# Nanobody variants against a Stenotrophomonas tetratricopeptide repeat protein

Target, a tetratricopeptide repeat protein from Stenotrophomonas (possibly one domain of it): MDIRSAKLLLESGDLDGARKQLLEIVERDPSSERAWLLLVGLGFRTNDANLSLQALRQLEKIRPRDAFVVSGLVDCLIQLERYGEAKEVIRAFSDAAVPGTPAHDTVLQEHRRALQFINDRLEAAGKSSGSP

Starting nanobody, numbered sequentially along the chain: QVQLQESGGGLVQPGGSLRLSCAASGFTSSIAIMSWVRQAPGEGREWVSDINLEVDVAFYADSVKGRFTIARDNVKNTLYLLMDSLKSDDTAVYYCARRERLFYRGGLEAYQHWGQGTQVTVSS

Predicted structure:
């Protein structure tokens, strides 16, 4: 169980070993949801939002339209200060949203807060008078 | 609605042990990060430990690594913090918190749901 040994490495604090093993797992099996999810968490833990973003883009292929994956994408792009791209992810999700599911309603509410954060950061940084 | 309720705090001698519990209810999402966060008197909140409920993997702050263990009981929807080898520096109100977003630049502001806290006091 390659996933189980990676989890043990993470829990023991061997983050470099876990990273190495998880990357090998996804190279052999790019459809491994659990391995990609562990890489997302590892990226967050090690302040490597690029790793988390890479993993989330793969998870998007496995779980299309997954509200948690979309929220993760937005969060990574915000962390990387790639605000324009984060707004595009939110816009695309809003355009494709399936109303009436509790998960989508929760993510939409959180995206309103994310947009406010993004706009505040863009205003502070550039003194832009343009509309987003 | 969604609720988090901590219990198990108290007064303990240095070197002692405690188990904190956090009963969770009303949540519909299967993907979440559950965390223990503490606040010492007059201090800001400090992240202690978290666990990714999707994959059941835990992480710890360096100050507690090897002494604290986060665990969960999926049947009871209960999160635990097992604290061993307690020190006076561990004195704090301990909060259970939950977030359904993985990142947010606001740090602790990413947590949407908080419990009321349970007091842990380590003194001789």

Every structure and binding outcome here was predicted by computation, and none was measured.

## Aspartate 50 to tyrosine, phenylalanine 103 to methionine

For this double variant, predicted affinity fell relative to the starting design, which remained the incumbent. Binder Phe103, in CDR3, had rested against target Phe44, Ala49, Asp75 and Cys76, while CDR2's Asp50 had no steady partner. Methionine may have filled the ring's site poorly, but the variant could not be placed reliably, and neither mutation was isolated.

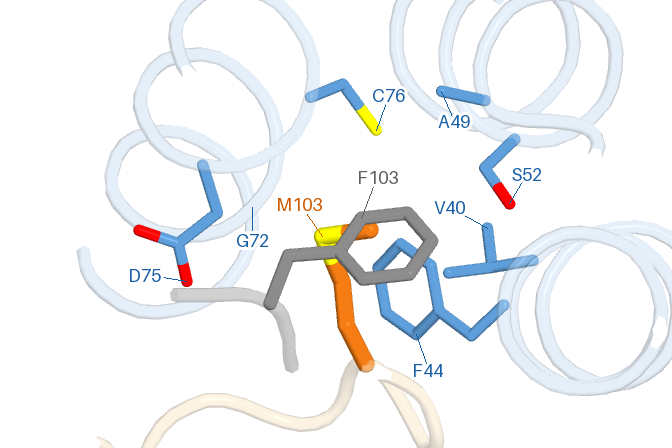
Phenylalanine 103 to methionine, overlaid on the earlier pose near target Phe44 and Cys76, with the old side chain gray, the new orange and target residues blue. Only one of the repeated predictions is pictured each time, with dashes for its possible hydrogen bonds; the discussion ignores those that don't recur across predictions.

## Leucine 102 to glycine

Leucine 102 to glycine was predicted to be a setback. This CDR3 leucine had lain against target Phe44 and Phe68, its backbone hydrogen-bonded to target Asp75. No dependable binding geometry emerged, but glycine plausibly removed hydrophobic contact and loosened the loop.

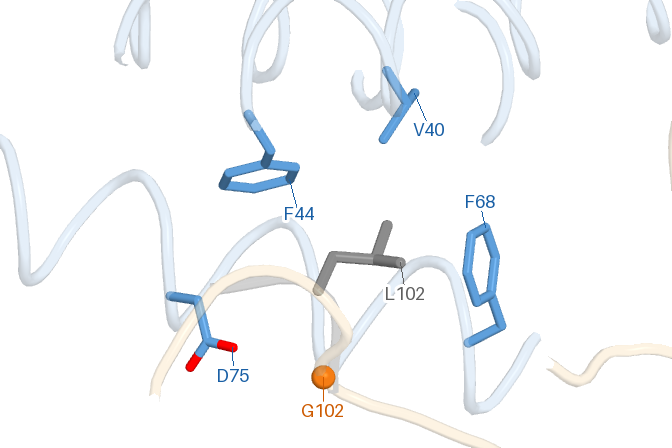
Leucine 102 to glycine, beside target Phe44, Phe68 and Asp75.

## Aspartate 50 to serine, arginine 101 to isoleucine

In terms of modelled binding, this pair was a step backward. Arg101, in CDR3, had formed salt bridges with target Asp75 and Glu110, which isoleucine cannot do. That loss was a reasonable suspect, although the variant's placement was uncertain and the serine may have contributed.

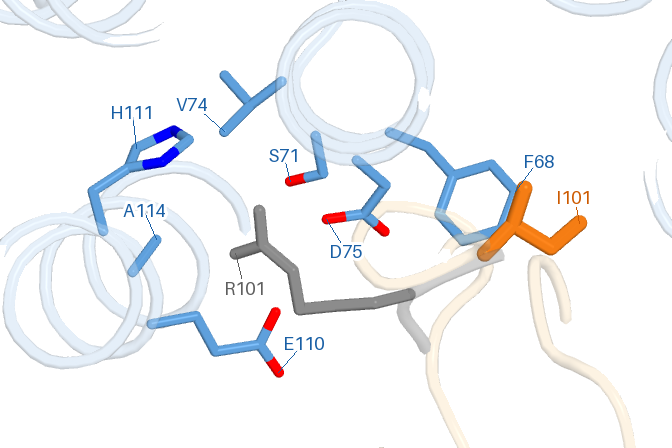
Arginine 101 to isoleucine, overlaid on the earlier pose near target Asp75 and Glu110.

## Phenylalanine 59 to asparagine, tyrosine 104 to glutamate

With these two mutations, the complex was expected to be less stable. Binder Phe59, in CDR2, had leaned on target Arg45, while CDR3's Tyr104 only grazed target Arg113. Both rings gave way to smaller polar groups, and no reliable complex was available to suggest which mattered more.

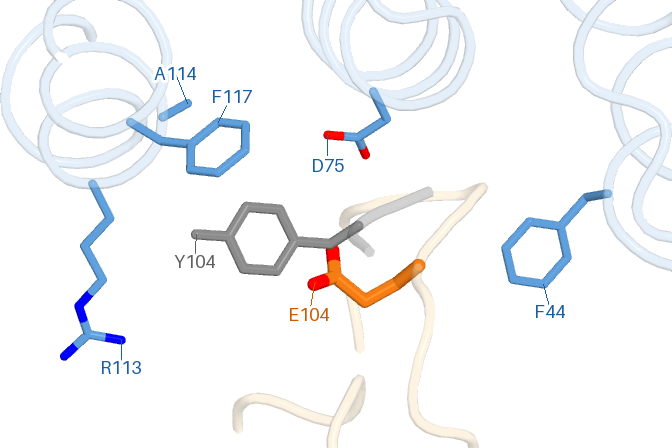
Tyrosine 104 to glutamate, near target Arg113 and Phe117.

## Aspartate 50 to tryptophan

The predicted outcome of aspartate 50 to tryptophan was a loss of affinity. Binder Asp50 had no steady target contact to lose, and the variant had no clear docking position, so contacts did not explain the result.

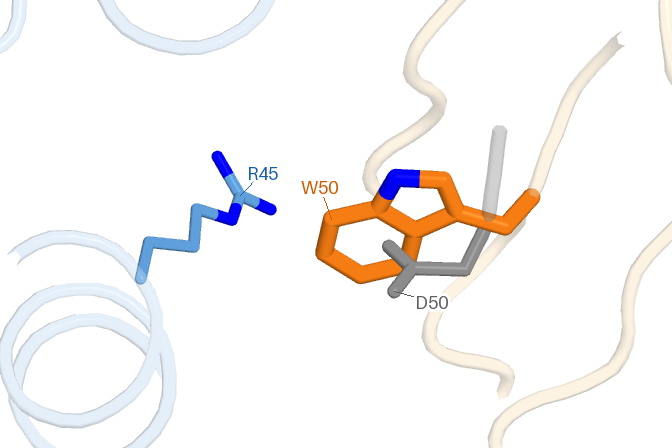
Aspartate 50 to tryptophan, near target Arg45.

## Isoleucine 31 to asparagine

Isoleucine 31 to asparagine was computed to be strongly affinity-enhancing, and this variant became the incumbent. The CDR1 isoleucine had simply touched target Phe68. Asparagine kept that contact and added hydrogen bonds to target Ser71 and the backbone of target Ala67, suggesting that its amide satisfied polar groups that a hydrocarbon could not.

The binder also shifted. Its Glu54 reached target Phe68 and its Val55 met target Gly41, while some contacts disappeared, including the backbone bond from binder Val55 to target Lys7. The benefit may therefore have extended beyond one side chain.

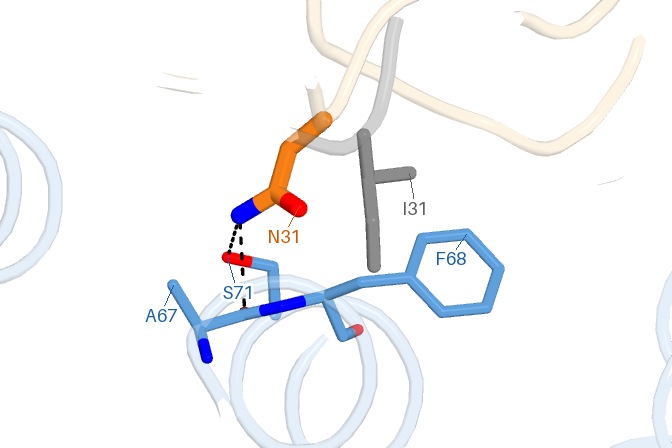
Isoleucine 31 to asparagine near target Ala67, Phe68 and Ser71, with the earlier binder overlaid on the variant's pose.

## Glutamate 54 to isoleucine, phenylalanine 103 to serine

For this variant, predicted affinity fell far below that of the Asn31 incumbent. In CDR2, isoleucine gained contacts with target Arg34 and Leu37 but gave up glutamate's salt bridge to target Arg63. Binder Ser103 retained only target Phe44 and Asp75 from the ring's broad contact patch, and the binder moved. Lost charge pairing and lost burial could each have contributed.

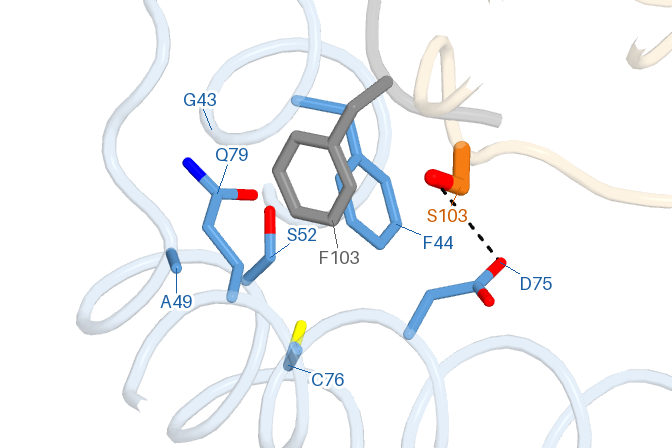
Phenylalanine 103 to serine, among target Phe44, Ala49, Asp75, Cys76 and Gln79.

## Leucine 102 to phenylalanine

Leucine 102 to phenylalanine was modelled as a major setback. The ring kept target Phe44 and reached Val40, but lost target Phe68 and the backbone bond to Asp75. As the binder shifted, its Asn31 lost target Ser71 and its Phe103 lost target Phe44. The extra bulk apparently disturbed interactions well beyond its own site.

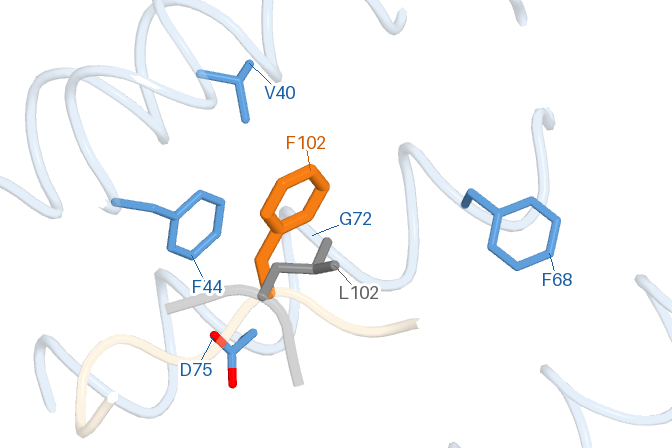
Leucine 102 to phenylalanine, near target Val40, Phe44, Phe68 and Asp75.

## Phenylalanine 59 to leucine

For predicted binding, phenylalanine 59 to leucine was a large step backward. In the incumbent, the ring lay against target Leu10 and Arg45. The variant could not be positioned with confidence, but since leucine is also hydrophobic, the ring's size or flat face probably mattered.

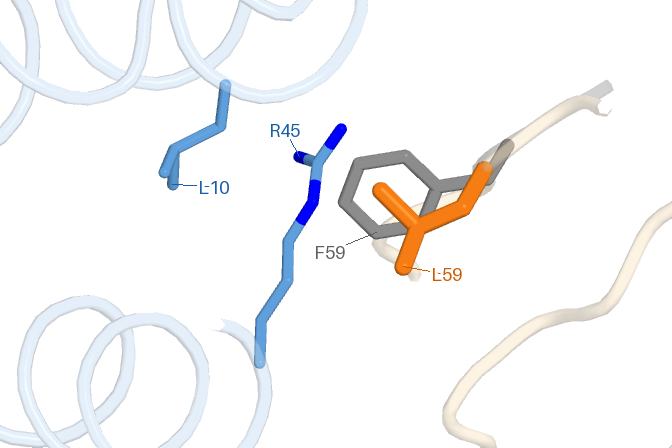
Phenylalanine 59 to leucine, beside target Leu10 and Arg45.

## Leucine 102 to tryptophan, arginine 105 to threonine

Once the binder acquired this pair, the modelled complex was much less stable. Tryptophan touched a wider target surface, including Leu37, Val40 and Gly72, while threonine lost the CDR3 arginine's hydrogen bond to target Gln79. The binder shifted, and its Asn31 again lost target Ser71. Broader local contact thus did not ensure a better design, though neither mutation could be blamed alone.

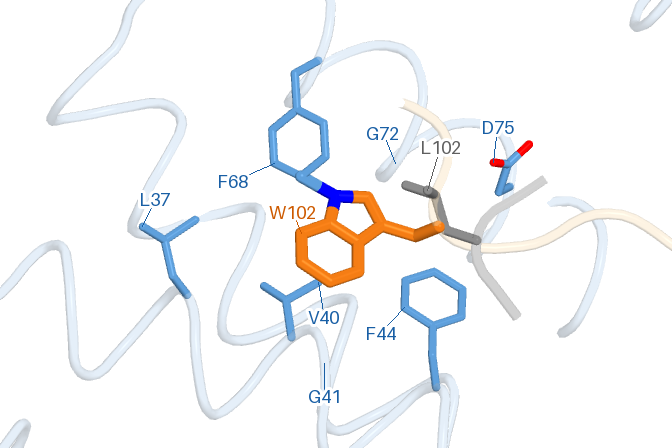
Leucine 102 to tryptophan, among target Leu37, Val40, Phe44, Phe68 and Gly72.

## Valine 57 to tyrosine

The prediction for valine 57 to tyrosine was a large loss of affinity. This CDR2 valine had nestled against target Lys7 and Leu10. Tyrosine may have been too large to sit against that helix, although no trustworthy arrangement emerged to confirm it.

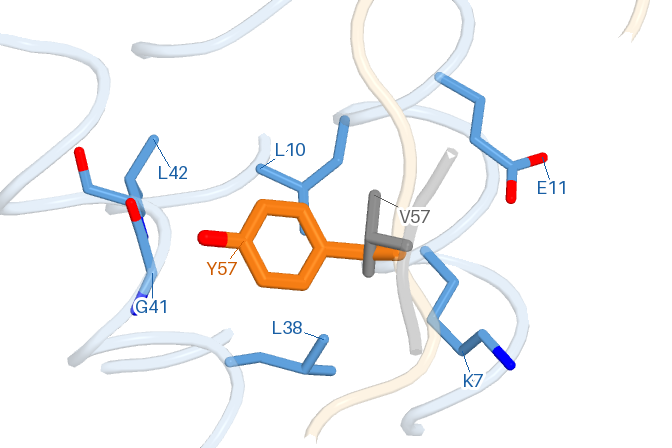
Valine 57 to tyrosine, near target Lys7, Leu10 and Leu38.

## Phenylalanine 59 to serine

Phenylalanine 59 to serine was computed to be strongly affinity-reducing. The binder's placement was unresolved, but a small polar side chain presumably could not cover target Leu10 and Arg45 as the ring had. That reading agreed with the leucine variant.

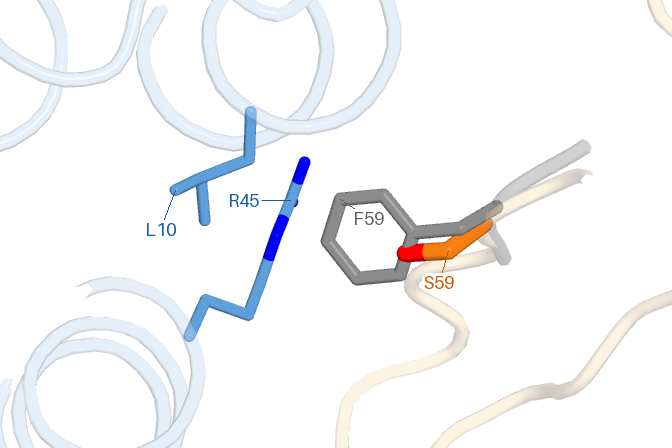
Phenylalanine 59 to serine, beside target Leu10 and Arg45.

## Threonine 28 to asparagine, valine 57 to tryptophan

For this double variant, predicted affinity dropped sharply. Position 28, in CDR1, only brushed the target before and after. Binder Trp57 kept target Leu10 but traded Lys7 for Gly41 and Leu42, and binder Leu102 lost target Phe68. The tyrosine result made bulk at position 57 the likelier cause, without proving it.

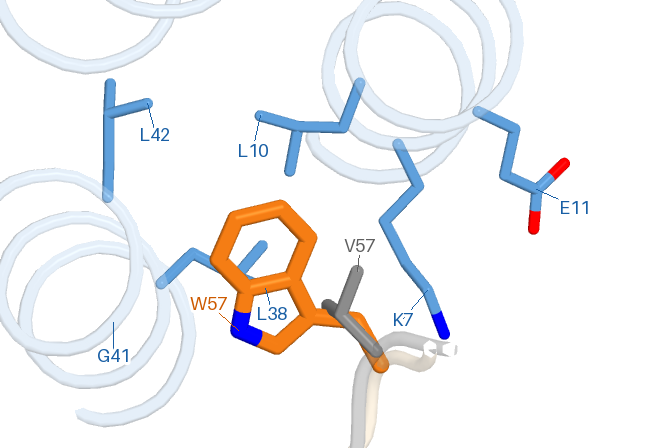
Valine 57 to tryptophan, near target Lys7, Leu10, Gly41 and Leu42.

## Aspartate 50 to isoleucine

Aspartate 50 to isoleucine was predicted to be a severe setback. In this incumbent, binder Asp50 made glancing contact with target Arg45, so its negative charge may have helped. So slight a contact hardly explained the size of the loss, and the variant's geometry was uncertain.

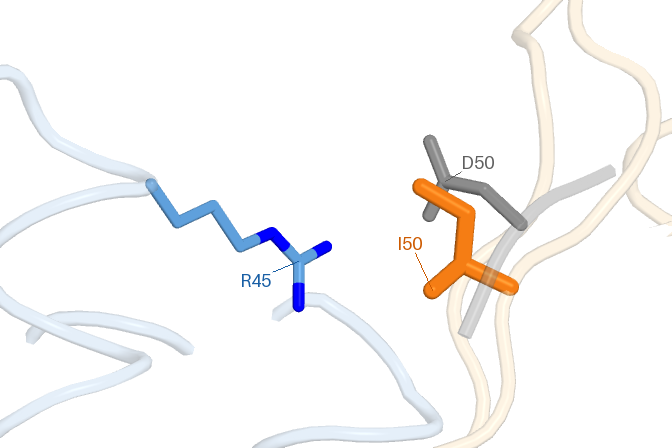
Aspartate 50 to isoleucine, near target Arg45.

## Glutamate 54 to threonine

In computed binding, glutamate 54 to threonine was a long step back from the incumbent. Threonine lost the salt bridge to target Arg63 and scarcely reached target Phe68, while binder Tyr104 lost target Arg45. This single mutation suggested that glutamate's charge and length were valuable in their own right.

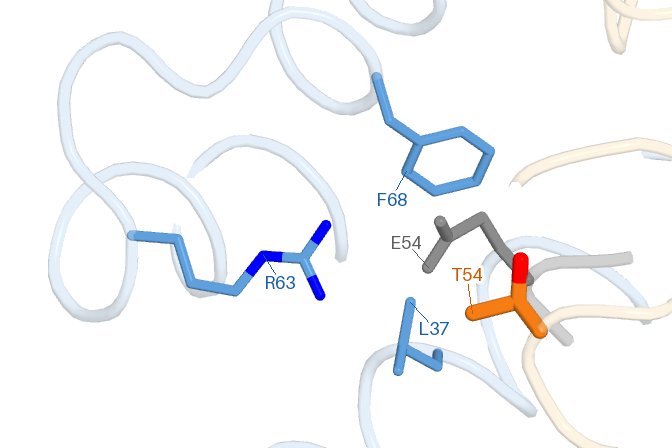
Glutamate 54 to threonine, near target Leu37, Arg63 and Phe68.

## Aspartate 50 to leucine

With aspartate 50 changed to leucine, the complex was expected to be far less stable. Again, no reliable placement emerged. Every replacement of binder Asp50 had removed its charge and fared worse, hinting at an electrostatic or structural role that its faint contact with target Arg45 did not reveal.

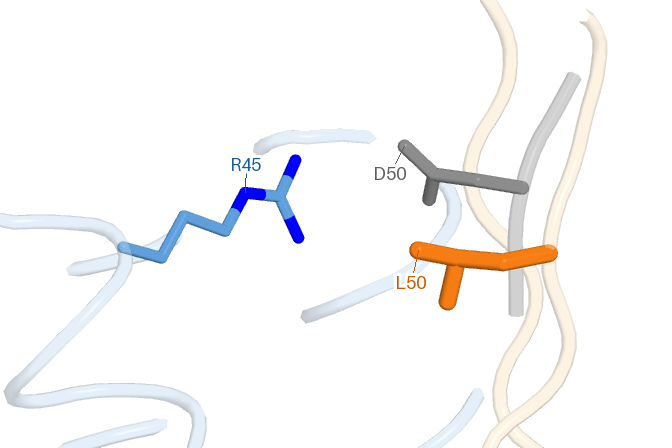
Aspartate 50 to leucine, near target Arg45.

## Threonine 28 to isoleucine, asparagine 52 to methionine

The predicted outcome for this pair was a gain of affinity, and both mutations joined Asn31 in the incumbent. Binder Ile28 made no steady target contact. In CDR2, Asn52 had only skimmed target Phe44 and Phe68, whereas methionine settled against target Gly41 and Phe44, plausibly because a flexible nonpolar chain suited that helix face.

Elsewhere, binder Phe27 met target Ala103, binder Ile33 met target Phe44, and binder Asp56 formed a salt bridge with target Lys7. Some contacts were lost, including that of binder Leu102 with target Phe68. Neither mutation was tested alone, so the credit belonged to the pair.

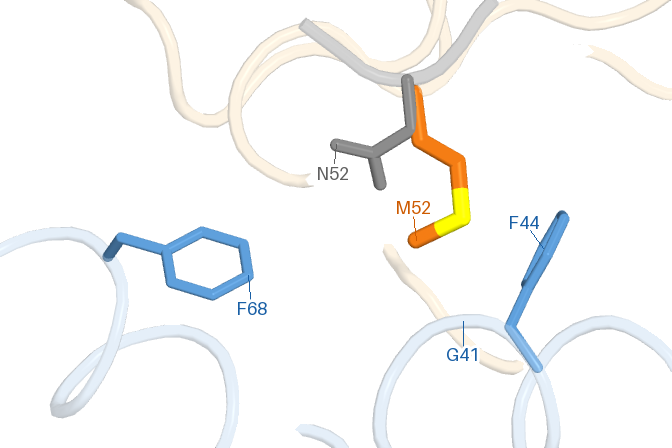
Asparagine 52 to methionine, near target Gly41, Phe44 and Phe68.

## Alanine 58 to histidine

Alanine 58 to histidine was computed to be roughly affinity-neutral and was not carried forward. This CDR2 position kept its backbone hydrogen bond to target Glu11, and histidine added a side-chain bond to the same residue. The new bond may have done little more than replace bonds to water.

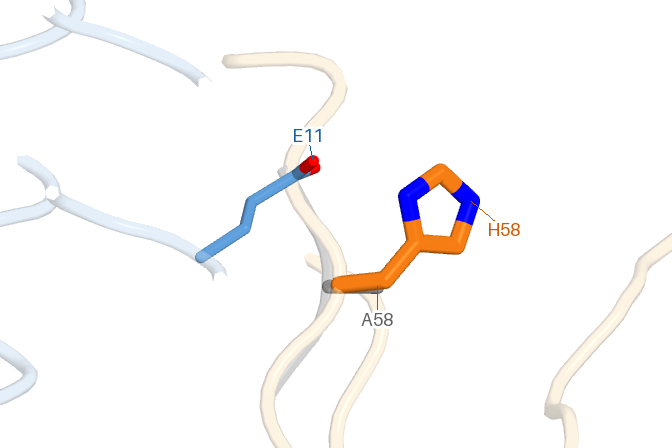
Alanine 58 to histidine, beside target Glu11.

## The final design and the target's preferences

The best design carried threonine 28 to isoleucine, isoleucine 31 to asparagine and asparagine 52 to methionine. Its predicted binding was far better than that of the start, with moderate confidence in the modelled interface.

Final sequence: QVQLQESGGGLVQPGGSLRLSCAASGFISSNAIMSWVRQAPGEGREWVSDIMLEVDVAFYADSVKGRFTIARDNVKNTLYLLMDSLKSDDTAVYYCARRERLFYRGGLEAYQHWGQGTQVTVSS

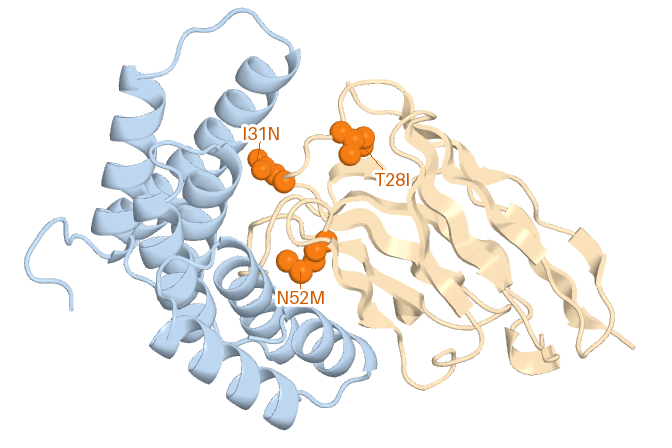
The whole final complex, with the target pale blue, the binder pale orange and side chains that differ from the start as orange spheres.

The predictions favored a binder that covered the target's hydrophobic surface around Phe44 and Leu10 with well-fitted side chains. On the binder, that meant leucine at 102, phenylalanine at 59 and compact valine at 57. Phenylalanine at 103 and methionine at 52 also appeared well suited, though both positions were changed only in double variants.

Around that surface, the predictions favored matched polar groups: asparagine at binder position 31 beside target Phe68, and glutamate at binder position 54 facing target Arg63. The asparagine's hydrogen bonds did not persist in the final model, so they remained a tentative explanation. Arginine at binder position 101, opposite target Asp75, was supported less directly.

The changes to avoid, on these predictions, were large rings at binder positions 57 and 102, glycine at 102, smaller side chains at 59, and removal of the acid at 54 or 50, even though binder Asp50 made little contact with the target.